Biochemist: How does this 65-residue minibinder sit on its target, a protein-tyrosine-phosphatase from unclassified Gemmatimonadota?

Starting design: EYFHLSFFELKLALAEFQLMFGKDSEEYKDFLERLSTITNMSKEQVEEAKKIVDENPEYFDLVKQ

Target, possibly one domain of the protein: MADLLLRVRRTPERLLHPFRRRKALEALPERLRPRTLLVLCHGNICRSPFAAALLARELRPLGIAVQSAGFIGFNRPAPAEAIAAAQSHRVDLTSHRSRPVTADVARAADLIVVMDVIQRRLVCERFGRLPSDVIVLGDLDPAAVETRAIHDPVDQSRQVFDEVYERIARCVQELGRVLGSAVG

Predicted complex (target, then binder):
Amino acid sequence: MADLLLRVRRTPERLLHPFRRRKALEALPERLRPRTLLVLCHGNICRSPFAAALLARELRPLGIAVQSAGFIGFNRPAPAEAIAAAQSHRVDLTSHRSRPVTADVARAADLIVVMDVIQRRLVCERFGRLPSDVIVLGDLDPAAVETRAIHDPVDQSRQVFDEVYERIARCVQELGRVLGSAVG
Amino acid sequence: EYFHLSFFELKLALAEFQLMFGKDSEEYKDFLERLSTITNMSKEQVEEAKKIVDENPEYFDLVKQ
């Protein structure tokens, strides 16, 4: 039952992914050179802090600031499994504390990165951003994908964190490459 | 790669592709021409799906994001 409903309700993600990726990658060089990126996820404890740390490693030397925030919560640490999984990518999340996204931060960012289309909708509706200002991170994945969204690994096993973080790393590498080339 | 679609999934794919690239784009024309080669859908089924999507704006609401 659930498997059939998932198949009926999904757009054909594998078919559309290469086209979504092409569209996203082509749009990035045509933007003004961003000075500030904002990476969002639901809680700002697992996905966006990790993605932002990876991006900052590549982009801050080029004068691009990278911040992260969430739609829910305040001052929460990354879970133990997130801290452990991040170490495999040389990312240290032990000092991270979650922060709610504010209108000032969301409106000031030149480019906003989200984990799914629901978050993109929320950013556009709540903060008046254009859809073209917001990228769904999973669209950049060079691998074949079954889902568009990068799912939330919170409360799941270390293996799930590792899989989600590998996907985030692939997508972030693509984004950093394109933005780094455009700046240089 | 070869894709097995339902007719409903075909209509959703056409709607989203049209939102991404535009109804009159070369990309959409090329996509329409390739679908009968890379999916289980015939050229006639692709044409019927396109007609239905063009006539029924609710498909765009289902895929709009």
């Amino acid at each position: 039952m659930a498997d059939l409903l998932l198949r009926v309700r999904r757009t054909p993600e594998r078919l559309l992914h290469p086209f979504r990726r092409r569209k996203a990658l082509e749009a990035l060089p045509e933007r003004l050179r961003p000075r500030t990126l904002l990476v969002l996820c639901h809680g700002n404890i697992c996905r966006s802090p990790f993605a932002a740390a990876l991006l900052a490693r590549e982009l801050r030397p080029l004068g691009i600031a990278v911040q992260s925030a969430g739609f829910i919560g305040f001052n929460r640490p990354a879970p133990a499994e997130a801290i452990a999984a991040a170490q495999s990518h040389r990312v240290d999340l032990t000092s991270h504390r979650s922060r709610p996204v504010t209108a000032d931060v969301a409106r000031a960012a030149d480019l906003i990165v989200v984990m799914d289309v629901i978050q993109r909708r929320l950013v556009c509706e709540r903060f008046g951003r254009l859809p073209s200002d917001v990228i769904v991170l999973g669209d950049l994945d060079p691998a074949a994908v079954e889902t568009r969204a990068i799912h939330d690994p919170v409360d799941q096993s270390r293996q799930v964190f590792d899989e989600v973080y590998e996907r985030i790393a692939r997508c972030v590498q693509e984004l950093g490459r394109v933005l780094g080339s455009a700046v240089g | 790669e070869y894709f097995h679609l339902s007719f409903f999934e075909l209509k959703l794919a056409l709607a989203e592709f049209q939102l991404m690239f535009g109804k009159d784009s070369e990309e959409y024309k090329d996509f329409l021409e390739r679908l009968s080669t890379i999916t289980n859908m015939s050229k006639e089924q692709v044409e019927e799906a396109k007609k239905i999507v063009d006539e029924n704006p609710e498909y765009f609401d289902l895929v709009k994001q």

Structural biologist: The structures and outcomes here are all computed, with no measured affinities behind them. Binder Phe3, Phe17, Met20, Phe21 and Phe31 cover a helical target patch around Leu15 and Phe19. Binder Glu1 forms a salt bridge with target Arg14, and binder Glu16 with target Arg20 and Arg148.

Biochemist: The first round is E16H+F31Y+L35I. Besides its bridges, binder Glu16 touches target Leu16. Phe31 lies against target Leu15 and Phe19, and Leu35 grazes that Leu15. Is binding better afterward, or not?

Structural biologist: Not. It's predicted to be far worse, and no reliable pose emerges. Losing the acid and adding a hydroxyl to a greasy patch could both hurt.

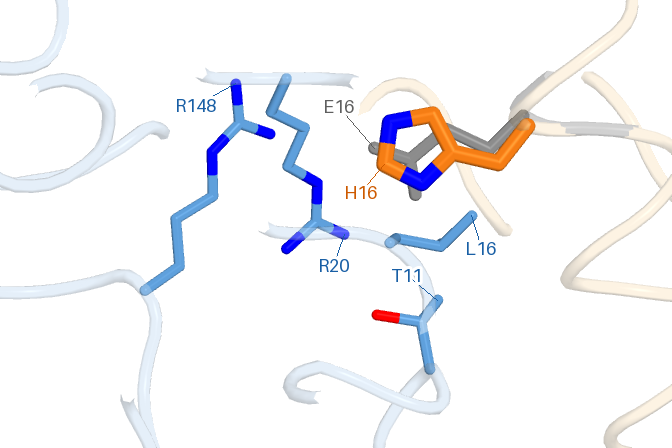
E16H overlaid on the earlier pose, with the old side chain gray, the new one orange, and target Thr11, Leu16, Arg20 and Arg148 blue. Here and below, any dashes link polar atoms that lie close in one sampled model; only those that persist from model to model count as bonds in the text.

Biochemist: In E9Q+K64E, the original Glu9 rests on target Pro12, while Lys64 has no lasting contact. Is the effect enhancing, neutral or detrimental?

Structural biologist: Enhancing, by prediction, so this becomes the incumbent, the design that further mutations build on. Gln9 keeps target Pro12, Glu64 brushes target Arg121, and binder Phe8 gains target Arg9. An acid may suit that arginine-rich surface better than lysine, but neither mutation is tested alone.

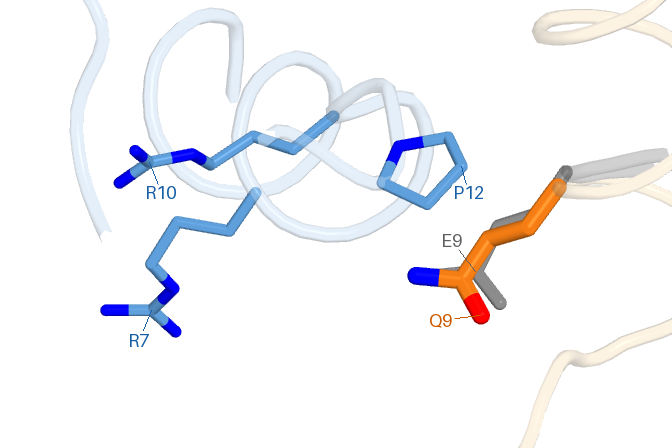
E9Q with target Arg7, Arg10 and Pro12.

Biochemist: Binder Ala13 touches target Pro12, and Phe17 meets target Phe19. Does the A13L+F17H variant hold on more tightly?

Structural biologist: Seemingly not; its predicted grip loosens greatly, leaving no dependable placement. Leucine may crowd the interface, or histidine may be too polar a partner for target Phe19.

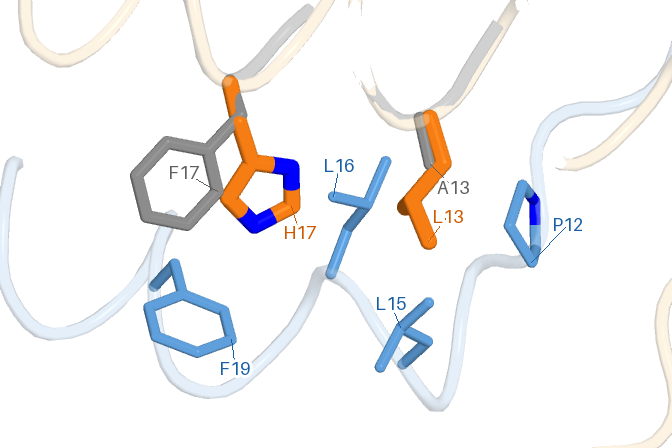
A13L+F17H overlaid on the earlier pose, with target Pro12, Leu15, Leu16 and Phe19.

Biochemist: S6T+A13V+E26K changes that same alanine beside target Pro12, plus two residues without steady contacts. Does it push affinity up or down?

Structural biologist: Up, in the prediction, and all three mutations carry forward. Val13 reaches target Pro12, Leu15 and Leu16, plausibly filling space that alanine leaves empty, though it can't take sole credit. Binder Phe3, His4 and Leu5 pick up target Thr11, while Phe8 loses target Arg9.

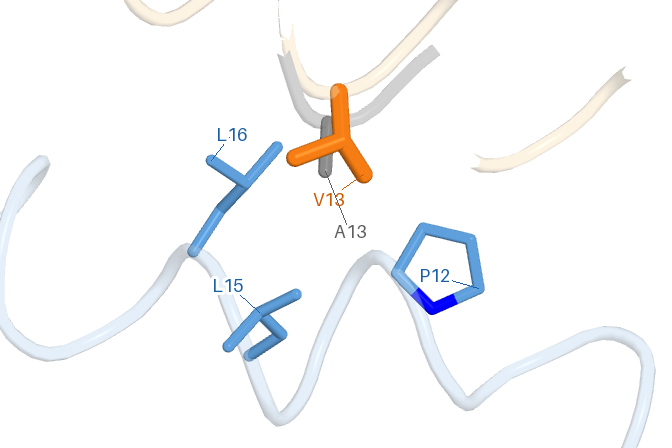
A13V with target Pro12, Leu15 and Leu16.

Biochemist: Binder Leu5 contacts target Thr11, Pro12 and Leu15. Gln9 touches that proline and hydrogen-bonds to the target's Val8 backbone, and Leu35 skims target Leu15. L5E+Q9L+L35I: good idea or bad?

Structural biologist: Bad idea; predicted binding drops steeply, with no trustworthy pose. A charge against nonpolar residues is a likely cost, and leucine can't supply glutamine's side-chain hydrogen bond.

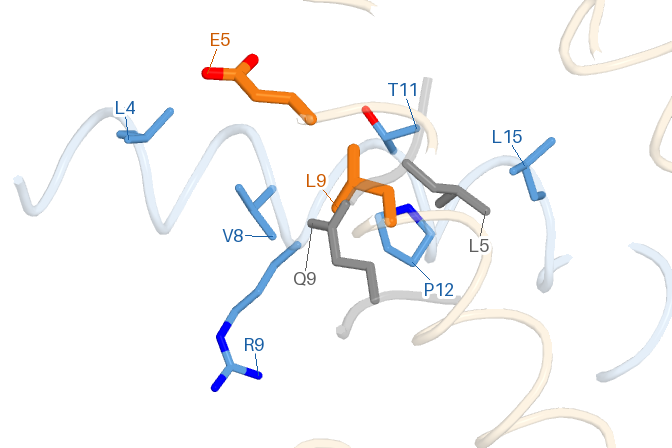
L5E+Q9L with target Val8, Thr11, Pro12 and Leu15.

Biochemist: Binder Phe3 lies on target Thr11, Arg14 and Leu15, and Phe21 on target Phe19 and Lys23. Assume F3L+F21L is introduced. Is binding predicted to drop?

Structural biologist: Yes, sharply. Leu3 loses target Thr11, and Leu21 loses target Lys23. Binder Met20's backbone hydrogen bond to that lysine goes too, and target Leu16 trades binder Val13 for Phe17. Leucine perhaps covers too little surface to replace these rings.

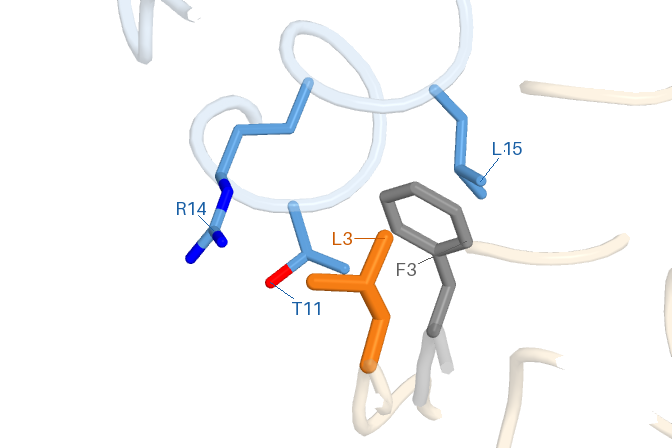
F3L with target Thr11, Arg14 and Leu15.

Biochemist: Q9L+F21Q replaces the glutamine at target Val8 and Pro12, and the ring at target Phe19 and Lys23. Is binding better?

Structural biologist: No, it's computed to be much worse. Leu9 nestles against target Val8 and Pro12 without the hydrogen bond, while Gln21 makes no stable contact. Binder Glu27 loses a salt bridge to target Arg22, and Gln65 a backbone hydrogen bond to target Arg120. Removing the ring's packing probably contributes.

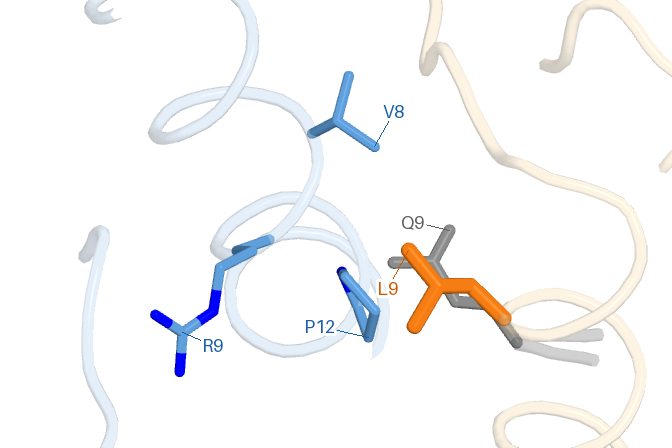
Q9L with target Val8, Arg9 and Pro12.

Biochemist: E16K+F17M+F31H alters the acid bridging target Arg20 and Arg148, and two rings on target Phe19. How would you classify it?

Structural biologist: Strongly detrimental to predicted affinity. No convincing pose remains. Lysine would face like charges, and the nonpolar cover would probably thin as well.

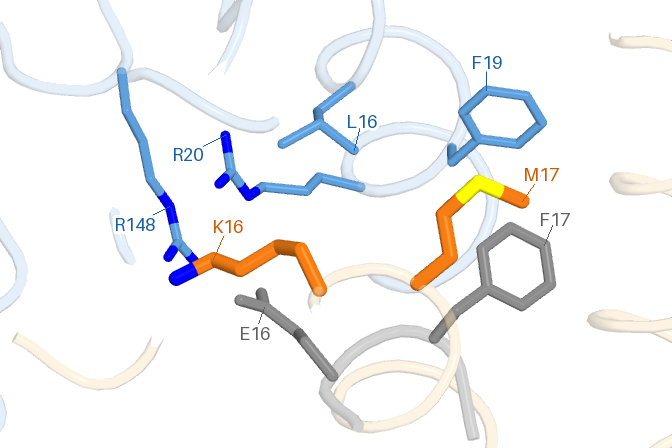
E16K+F17M with target Leu16, Phe19, Arg20 and Arg148.

Biochemist: Binder Met20 spans target Phe19, Arg20 and Lys23, and Phe21 shares the first and last. Does M20L+F21I grip more tightly?

Structural biologist: Seemingly not; the modelled hold is far weaker. Both replacements touch only target Lys23, and backbone hydrogen bonds to it and target Arg120 disappear. These branched side chains apparently lack the reach for target Phe19.

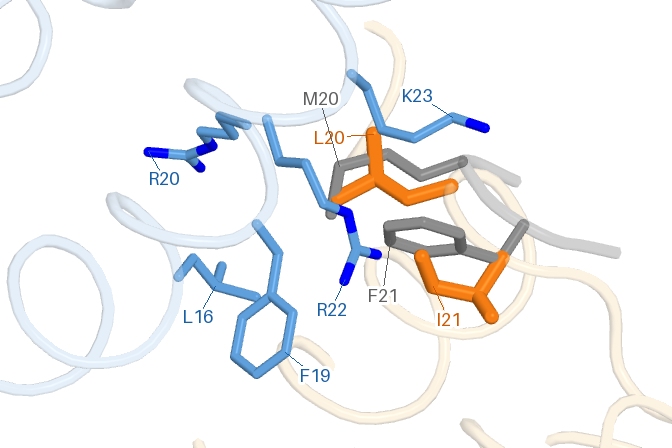
M20L+F21I with target Phe19, Arg20 and Lys23.

Biochemist: M20W+L35I changes the same methionine and the leucine grazing target Leu15. In your opinion, does affinity go up or down?

Structural biologist: Down, a long way, as predicted. Trp20 still covers target Phe19, Arg20 and Lys23 but lacks the backbone hydrogen bond, and Ile35 loses touch. The links from binder His4 to target Thr11 and binder Glu27 to target Arg22 also break. The bulky ring may shift how the binder sits.

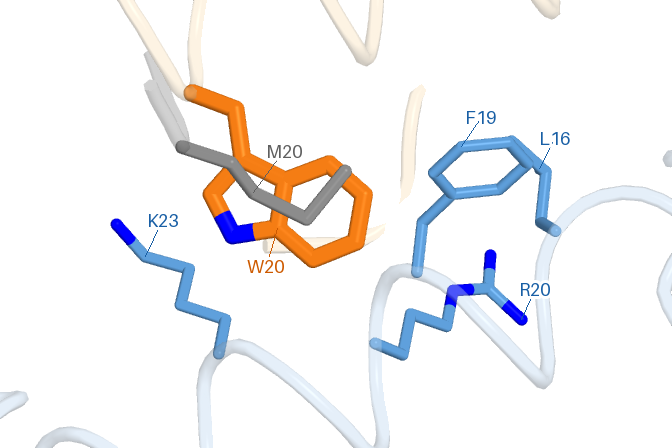
M20W with target Leu16, Phe19, Arg20 and Lys23.

Biochemist: At the binder's tail, Glu64 just reaches target Val117, and Gln65 has a backbone hydrogen bond with target Arg120. E64D+Q65M: good idea or bad?

Structural biologist: Neither, really. Predicted binding holds about steady, and the incumbent stays. Asp64 leans on target Val117, bridges target Arg121 and makes a backbone hydrogen bond with target Arg148. Met65 preserves the existing bond, while binder His4 loses its own to target Thr11. The added contacts bring no clear gain.

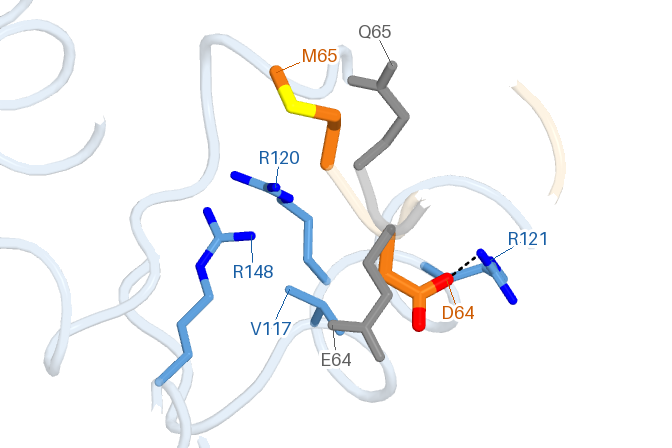
E64D+Q65M with target Val117, Arg120, Arg121 and Arg148.

Biochemist: Suppose E16D+E64D shortens two binder acids, the first on target Leu16, Arg20 and Arg148, the second grazing target Val117. Is binding expected to drop?

Structural biologist: No, it's predicted to rise, making this the incumbent. Asp16 keeps target Leu16 and Arg20 and bridges target Arg9 in place of Arg148, despite the like charge of target Glu13 nearby. Asp64 has no steady contact. Binder Phe8 gains target Val8 and Phe17 gains target Leu16, while binder His4, Leu5 and Val13 give up some contact. The rearranged bridges may explain the rise, since E64D brings no gain in the previous round, but E16D isn't isolated.

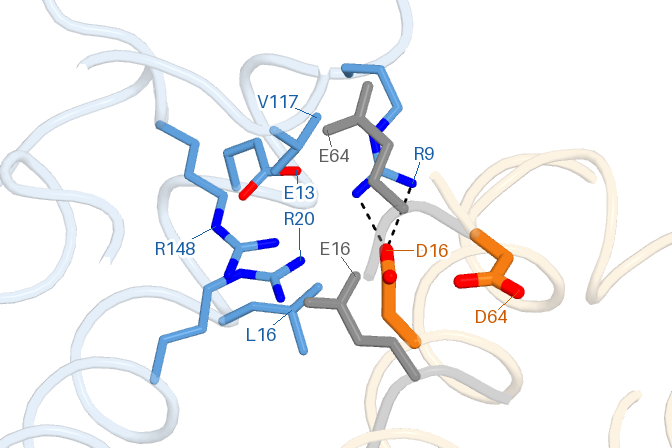
E16D+E64D with target Arg9, Glu13, Leu16, Arg20, Val117 and Arg148.

Biochemist: Binder Phe3 covers target Thr11, Arg14 and Leu15, Phe17 covers target Leu16 and Phe19, and Gln65 now meets target Val117 and Arg121. Is binding better after F3D+F17D+Q65V?

Structural biologist: No, far worse by prediction, and the binder can't be placed with confidence. Even on this basic target, acids probably can't replace rings over nonpolar surface.

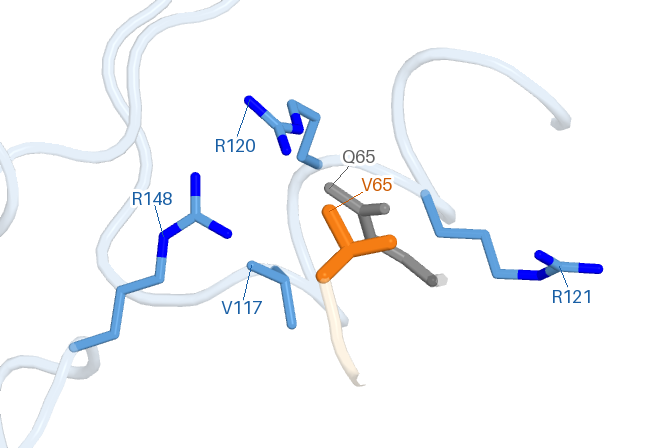
Q65V overlaid on the earlier pose, with target Val117, Arg120, Arg121 and Arg148.

Biochemist: Binder Phe8 rests on target Val8, and Leu12 lightly touches target Val8 and Arg9. Is F8Y+L12M enhancing, neutral or detrimental?

Structural biologist: Detrimental, in the model. Tyr8 only skims target Val8, and Met12 brushes target Arg9 and Thr11, although binder Val13 regains target Leu16. Looser packing at binder position 8 may be the cost.

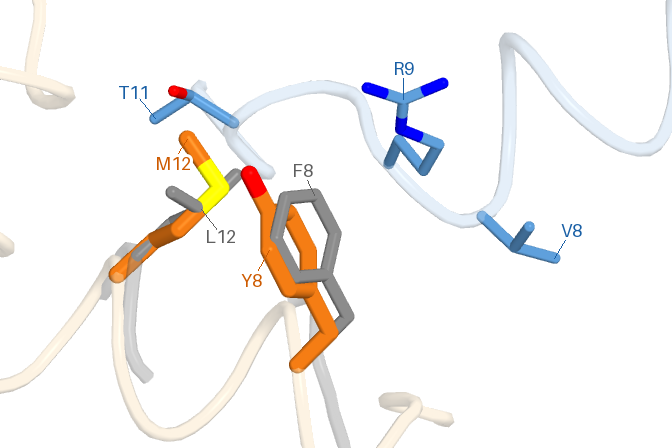
F8Y+L12M with target Val8, Arg9 and Thr11.

Biochemist: F3N+F17R replaces the ring on target Thr11, Arg14 and Leu15 and the one on target Leu16 and Phe19. Does it hold more tightly?

Structural biologist: Seemingly not; its computed grip is much looser, without a credible pose. Both mutations remove nonpolar surface, and arginine may also be repelled by the target's positive charges.

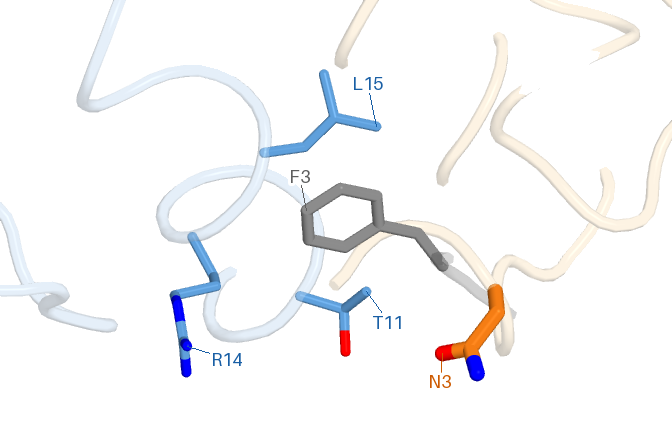
F3N overlaid on the earlier pose, with target Thr11, Arg14 and Leu15.

Biochemist: Which design comes out best overall?

Structural biologist: The one from round twelve, carrying S6T+E9Q+A13V+E16D+E26K+K64D relative to the start. It's predicted to bind far better than the starting design, with a confidently modelled interface.

Final design: EYFHLTFFQLKLVLADFQLMFGKDSKEYKDFLERLSTITNMSKEQVEEAKKIVDENPEYFDLVDQ

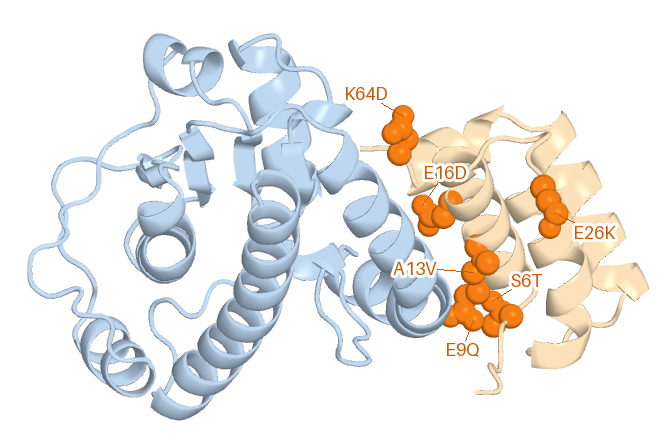
The final complex, with the target pale blue, the binder pale orange, and side chains that differ from the start as orange spheres.

Biochemist: So what does this target want from a binder?

Structural biologist: The predictions favor broad nonpolar cover over target Leu15, Leu16, Phe19 and their neighbours, with phenylalanine at binder positions 3, 17, 21 and 31 and flexible methionine at 20. Toward target Val8, Thr11 and Pro12, they favor binder Leu5 and Phe8, a hydrogen-bonding glutamine at 9 and a compact valine at 13. Binder position 16 suits an acid, apparently best an aspartate between target Arg9 and Arg20, while binder Glu1 pairs with target Arg14. Extra contacts at the tail seem to matter less.

They disfavor making the rings smaller or more polar, charging binder Leu5, removing the acid at 16, and putting leucine or tryptophan at 20. Because every round combines mutations, each single-position preference remains an inference.